# A minibinder against Neut_1662

A phenylalanine sits in a loop of the UPF0102 protein Neut_1662 from Nitrosomonas eutropha, with a proline on one side and a run of acidic residues on the other. The starting design, a 94-residue helical minibinder, lay across this loop, the nearby strands and the end of a helix. All structures and effects described here were predicted by computation, and none was measured.

Target sequence: MSSTKNKGSDAEQQATIFLQQQQLTLLEKNYRCRFGEIDLIMQDGDTVVFVEVRMRVNQLFGGAAASITPAKQLKLTRAARHYLARCDEDFPCRFDAILISGNREIEWIQNAFDEG

Starting binder sequence: SEYRRYFRKFNRKLQENGGNIESEELKEAALKAVIAFAREAGISEEDIEEVVKYFYEQLPEAVKEVRERGFTPALAFFRLAFRILKLIRRKRRR

Predicted starting complex, target first:
């Protein structure tokens, strides 16, 4: 099946538009460093929001939120620290998730996990 | 909020101008966004002149961050706004 082509950039674009409609400002897409990558980095007031975008295939949204493994959380936290070190500012931050269903339904989970 | 409205205008114009952040039109939009940010953070009208002063004093560093450090314009101006807010708050302590 040729459906294996990455729909991640389409999902990330949908998440970006959704979050902008929620009055957040895009700071950067697809940030990559040696520790990992972050799908979207947004501004919400004075707070930097690191966003993981996931396609939901066939699970309940609550189950999808719980699927961010500790290993993934660690990579996201390390990448976020790398990003913030570049900024040389003590911005407040948080980690959110955007879950996108096949029918284009979006669930926004704020503070999906704590960095510890 | 007025910050989000002015900042969206700034980002749209920046993309239309191919990333050139030194145009006077873009500087004016960024200034309006920074002023709105300060007002929404509770900075009094009597301190707005100081916000404008700090904006122009620090604008060259924001431009350099985009040109030389690979910062997106959105991040560079968010950092600028955040730093100005901190400077004003520090000055107001007695």
């Amino acid at each position: 099946m040729s459906s294996t082509k990455n729909k991640g950039s389409d999902a990330e674009q949908q998440a970006t538009i959704f979050l902008q409609q929620q009055q957040l400002t895009l700071l950067e897409k697809n940030y990559r460093c040696r520790f990992g990558e972050i799908d979207l980095i947004m501004q919400d007031g004075d707070t930097v929001v690191f966003v993981e975008v996931r396609m939901r295939v066939n699970q309940l949204f609550g189950g999808a939120a719980a699927s961010i493994t500790p290993a993934k959380q660690l990579k996201l936290t390390r990448a976020a620290r790398h990003y913030l070190a570049r900024c040389d500012e003590d911005f407040p931050c948080r980690f959110d998730a955007i879950l996108i269903s096949g029918n284009r339904e979006i669930e926004w989970i704020q503070n999906a996990f704590d960095e510890g | 909020s007025e910050y989000r409205r002015y900042f969206r205008k700034f980002n749209r114009k920046l993309q239309e101008n191919g990333g050139n952040i030194e145009s006077e039109e873009l500087k004016e939009a960024a200034l309006k966004a920074v002023i709105a940010f300060a007002r929404e953070a509770g900075i009094s009208e009597e301190d707005i002149e100081e916000v404008v002063k700090y904006f122009y004093e620090q604008l060259p560093e924001a431009v350099k961050e985009v040109r030389e450090r690979g910062f997106t314009p959105a991040l560079a101006f968010f950092r600028l706004a955040f730093r100005i807010l901190k400077l004003i708050r520090r000055k107001r302590r007695r």

Each variant was made from the current lead, initially the starting design, and compared with it.

## Helix 4 and its surroundings

When introduced together, A to K at position 41 and A to P at position 74 had essentially no effect on predicted binding. K41, in helix 2, gained a salt bridge to target D46, while P74, in helix 4, only grazed target L27, where the alanine had packed. Binder Y3 also shifted from target Q43 to G45 and D46. Gains and losses may have cancelled, and the pair was not kept.

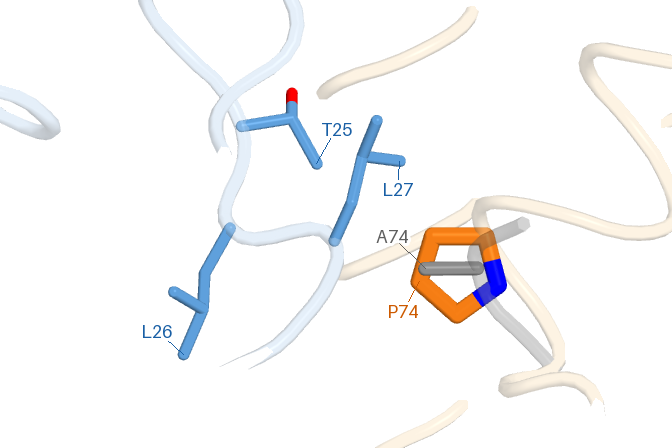
A to P at position 74, with the old side chain in gray, the new one in orange and target T25, L26 and L27 in blue. In every panel, a dashed line is a polar contact in that particular model; the text counts only contacts that most of the models share.

The modelled effect of Y to F at position 3, L to F at position 75 and F to I at position 78 was severely detrimental. Y3 had hydrogen-bonded to target Q43, L75 had rested on target Y83 and C87, and F78 had lain among target L27, Q43, D46 and F91. The variant could not be placed reliably on the target, and the blame could not be assigned to one mutation.

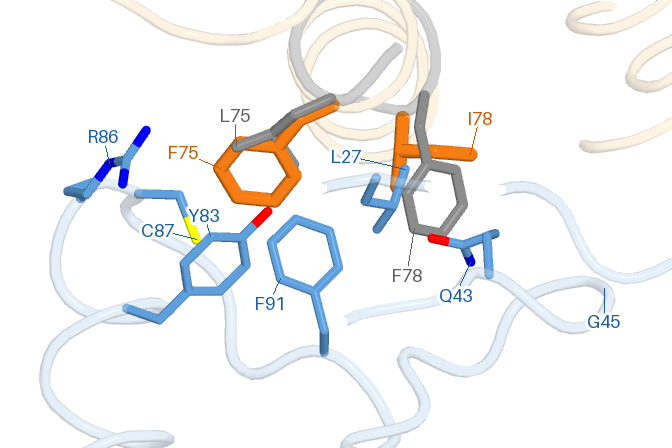
F to I at position 78 and L to F at position 75, with target L27, Q43, Y83, C87 and F91.

F to L at position 82, in helix 4, was modelled next, and it appeared to impair binding. The ring had spanned target D46, E89, F91 and P92, whereas leucine reached only F91. Hydrophobicity without a broad face was probably not enough here.

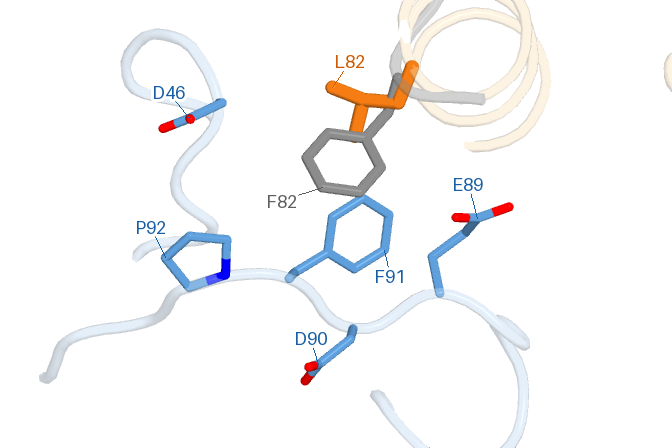
F to L at position 82, beside target D46, E89, F91 and P92.

After F to Q at position 78, predicted binding was greatly reduced. The model found no convincing arrangement for the complex. A flexible, polar amide was presumably a poor replacement for a ring that had bridged target L27 and F91.

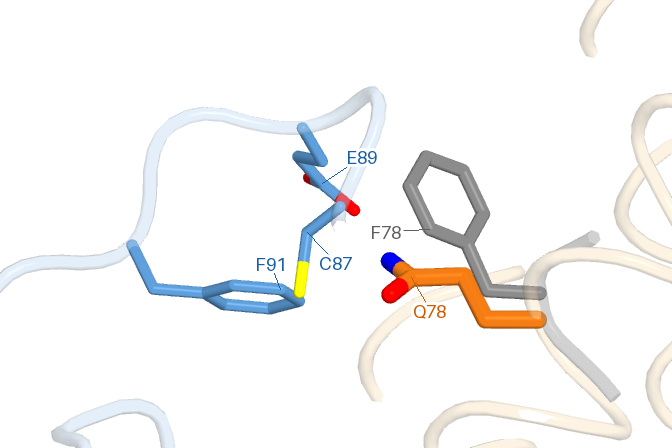
F to Q at position 78 near target C87, E89 and F91, with the old binder overlaid on the new pose.

## Helix 1 and the polar edges

Introducing R to S at position 4 and T to R at position 72 gave a probable decline in predicted binding. In helix 1, S4 still held target Q23 but lacked the salt bridge to D44. In the binder's loop, R72 traded a hydrogen bond to the target L27 backbone for a salt bridge to E28, and its neighbors lost contacts with target Y83 and R86. Either mutation could have been responsible.

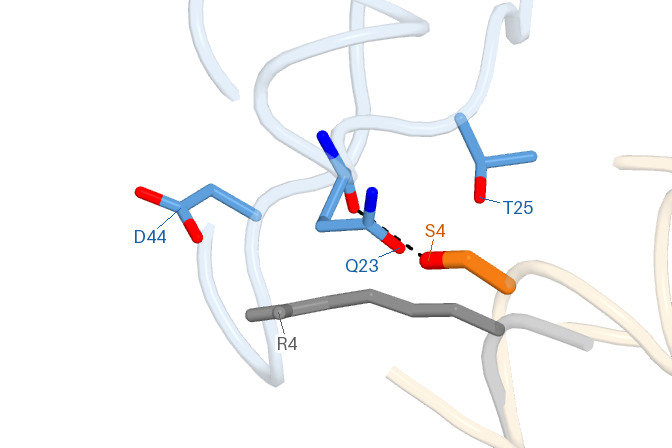
R to S at position 4, with target Q23, T25 and D44.

Placed in this binder, Y to L at position 3 and K to R at position 86 left computed binding about the same. L3 settled against target G45, giving up the tyrosine's hydrogen bond to Q43. The new arginine in helix 4 paired with target E89 alone, where lysine had also reached D90. The starting design remained the current lead.

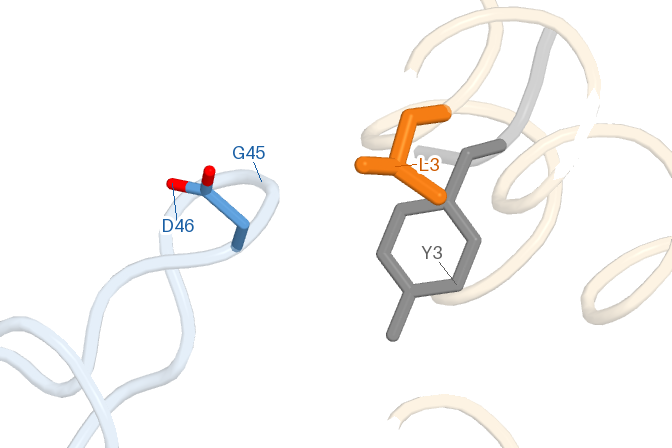
Y to L at position 3 by target G45 and D46, with the old binder superimposed on the new pose.

The predicted effect of E to A at position 2 and N to E at position 11 was favorable, and this variant became the current lead. N11 had only brushed target T25, and neither new helix 1 residue held a lasting contact, so the contacts did not explain the gain.

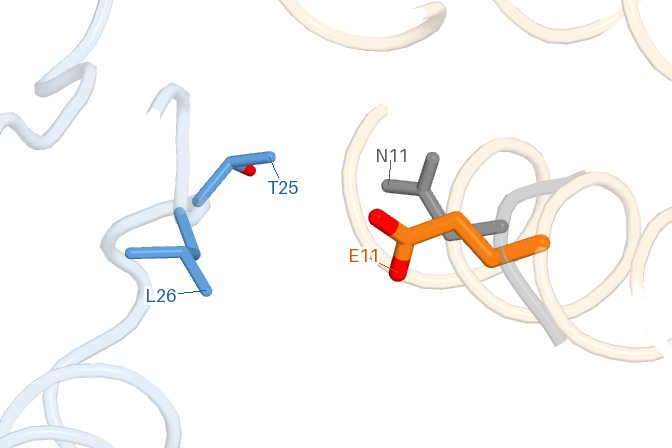
N to E at position 11, with target T25 and L26.

## The target's acidic loop and the helix 1 flank

F to W at position 82, when modelled, appeared to leave binding unaffected and was not kept. Tryptophan covered the same target residues, D46 and E89 through P92, and added a hydrogen bond to D90. The surface seemed to accommodate either aromatic ring.

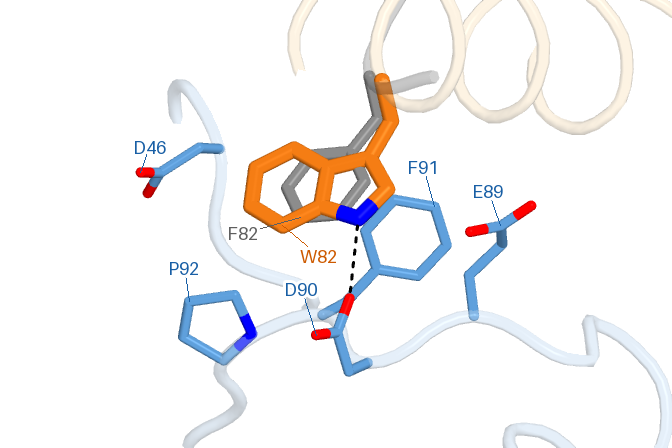
F to W at position 82, against target D46 and E89 through P92.

Following R to D at position 5, A to V at position 81 and K to R at position 86, computed binding was reduced. Positions 5 and 81 had no stable target contact before or after. The arginine at 86 again missed target D90, and binder R69 and G70 lost their hydrogen bonds to target R86. Those losses may have mattered, but the three mutations could not be separated.

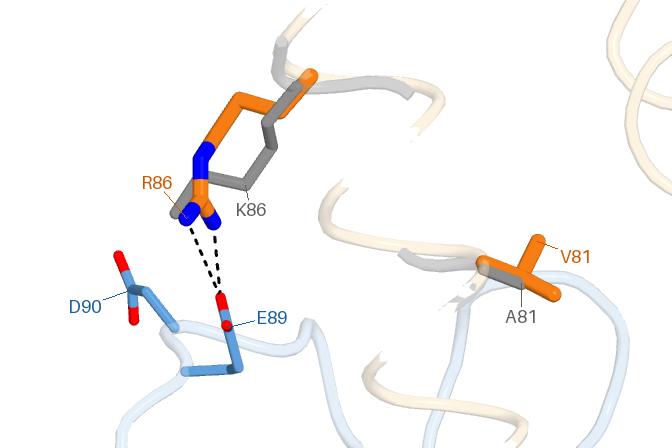
K to R at position 86 and A to V at position 81, with target E89 and D90.

Introducing R to S at position 8 produced no real shift in predicted binding, and the current lead stood. Neither side chain engaged the target consistently from helix 1. The same R69 and G70 hydrogen bonds disappeared here too, suggesting that their loss alone did not explain the previous decline.

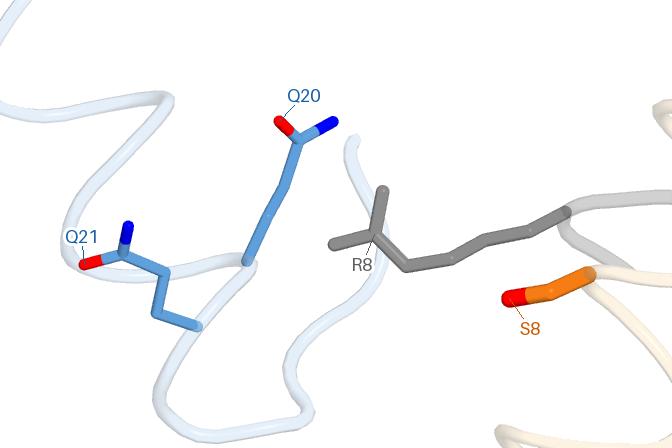
R to S at position 8, near target Q20 and Q21.

Together, A to Q at position 74 and F to V at position 82 impaired modelled binding. Q74 lay against target L27 as alanine had, but V82 retained only F91 of the ring's target partners. That resembled the leucine result, although a cost from glutamine could not be excluded.

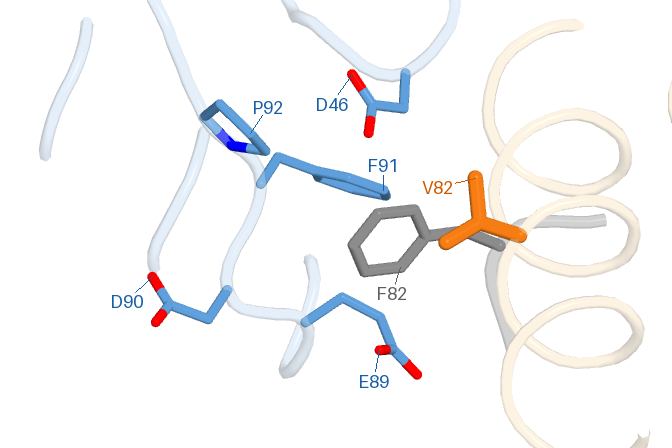
F to V at position 82, with target D46, F91 and P92.

The computed effect of S to Y at position 1 and R to L at position 79 was neutral, and neither was kept. Y1 lost a backbone hydrogen bond to target Q23. In helix 4, L79 preserved the packing against target C87, E89 and F91 without arginine's hydrogen bond or salt bridge, hinting that the aliphatic part of the side chain did much of the work.

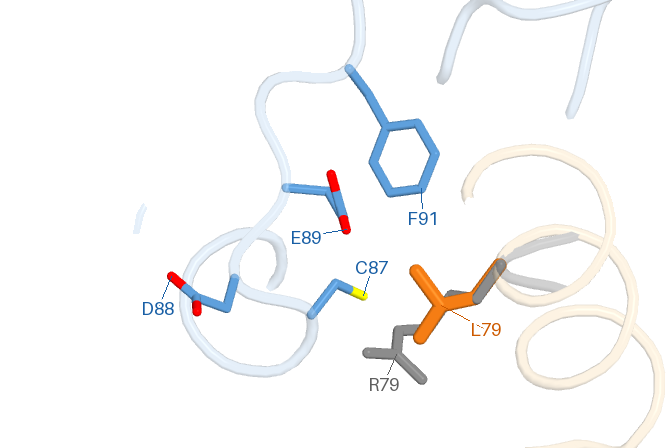
R to L at position 79, beside target C87, E89 and F91.

The next variant combined K to I at position 13 with F to I at position 82, and in the model it appeared to weaken binding. Position 13, in helix 1, had no persistent target partner in either form. I82 touched only target F91, as leucine and valine had, so lost coverage was again the likely cause.

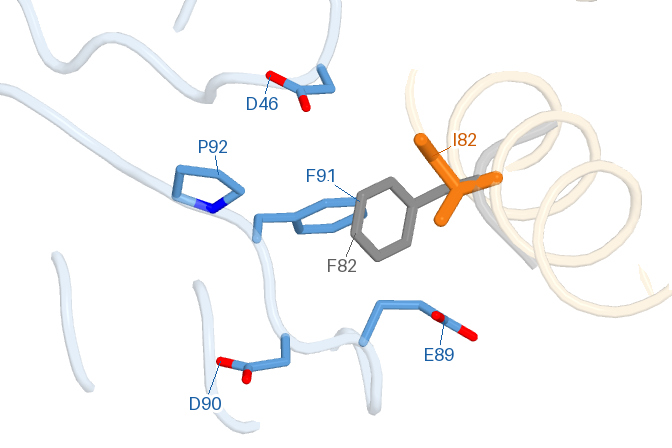
F to I at position 82, with target D46 and E89 through P92.

## Around the target's G45 and D46 turn and its strands

With Y to L at position 3 alone, predicted binding improved, giving a new current lead. Leucine left target Q43 for G45, where the absence of a side chain may let a nonpolar group approach the backbone. Binder F7 moved from target T25 to Q43, and binder R4 gained a salt bridge to target D44. The earlier neutral result with L3 may have reflected its companion mutation or the different background.

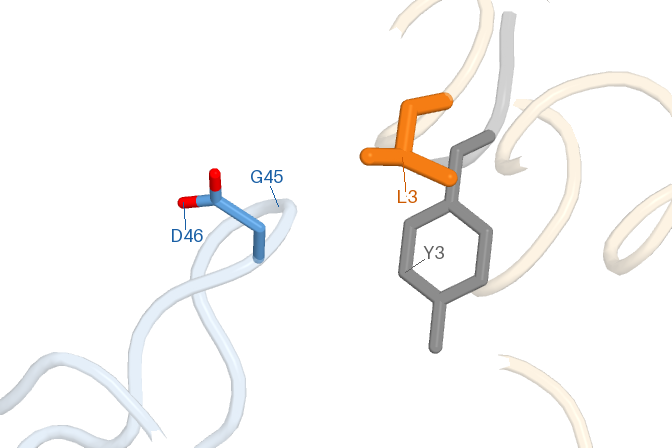
Y to L at position 3 with target G45 and D46, the old binder laid over the new pose.

Introducing R to S at position 8 with F to W at position 82 brought an improvement in computed binding, and both were carried forward. S8 touched target Q23 and W82 covered target F91 and P92, just as their predecessors had. Elsewhere, binder R69 gained a hydrogen bond to the target R86 backbone and a salt bridge to D88. Each mutation had been neutral alone before L3 was adopted, so the gain may have depended on their pairing or on that leucine.

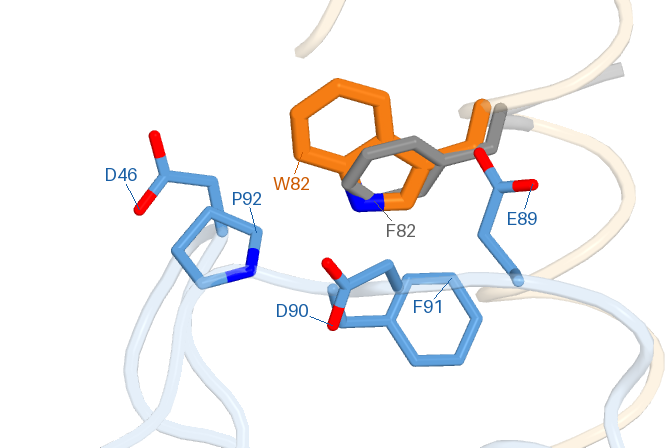
F to W at position 82, beside target D46, F91 and P92.

## Both ends of the helix 4 contact face

When introduced into this binder, K to Y at position 86 made no appreciable difference to predicted binding and was not kept. The salt bridge to target E89 vanished and tyrosine found no lasting partner, which suggested that this charge pair was dispensable.

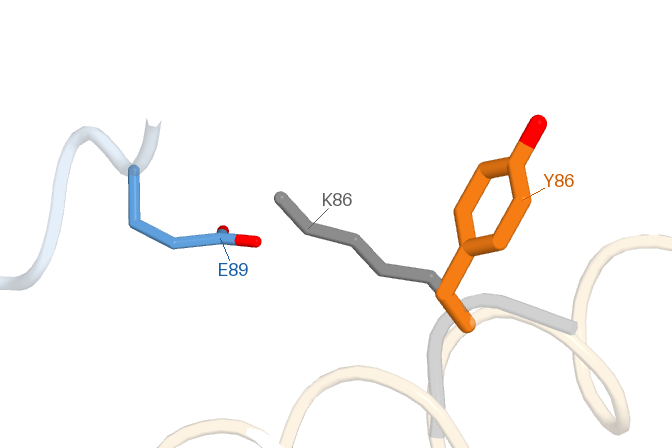
K to Y at position 86, with target E89.

The modelled effect of A to K at position 41, A to P at position 74 and R to A at position 93 was slightly favorable, and all three were kept. K41 again formed a salt bridge to target D46, while position 93 had no steady contact either way. This time A74 had only skimmed the strands, so proline added packing against target T25 with little to lose. That may explain the difference from the earlier pairing, though A93 could also have contributed.

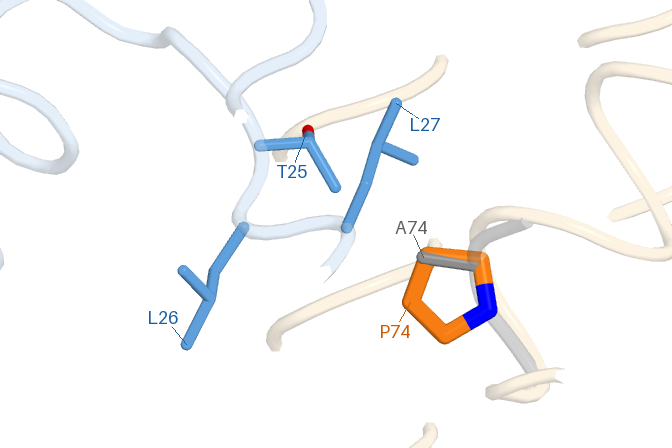
A to P at position 74, alongside target T25, L26 and L27.

## The interface as a whole

That last variant was the best overall, with a confidently modelled interface and predicted binding far better than at the start. It carried the new residues A2, L3, S8, E11, K41, P74, W82 and A93. By then E11, which had no steady partner when introduced, hydrogen-bonded to target Q20 and the L26 backbone.

Final binder sequence: SALRRYFSKFERKLQENGGNIESEELKEAALKAVIAFAREKGISEEDIEEVVKYFYEQLPEAVKEVRERGFTPPLAFFRLAWRILKLIRRKRAR

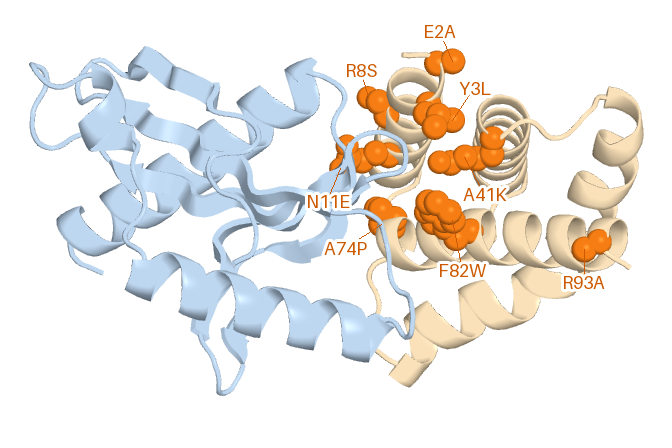
The whole final complex, with the target in pale blue, the binder in pale orange and side chains that differ from the start as orange spheres.

The predictions favored a binder built around two aromatic residues on helix 4: phenylalanine at 78, against target Q43, D46, V48 and F91, and tryptophan or phenylalanine at 82, over target F91 and P92. Beside them, binder L75 and R79 packed against target C87, with leucine apparently tolerated at 79. On helix 1 they favored leucine at 3 against target G45 and, less certainly, arginine at 4 facing target D44. Lysine at 41 facing target D46 and proline at 74 helped only modestly and as part of a group, while the charge at binder position 86 seemed optional.

The changes to avoid, on these predictions, were replacing the ring at 78 and shrinking position 82 to an aliphatic side chain. An extra salt bridge or hydrogen bond at the edge did not make up for lost aromatic coverage around target F91.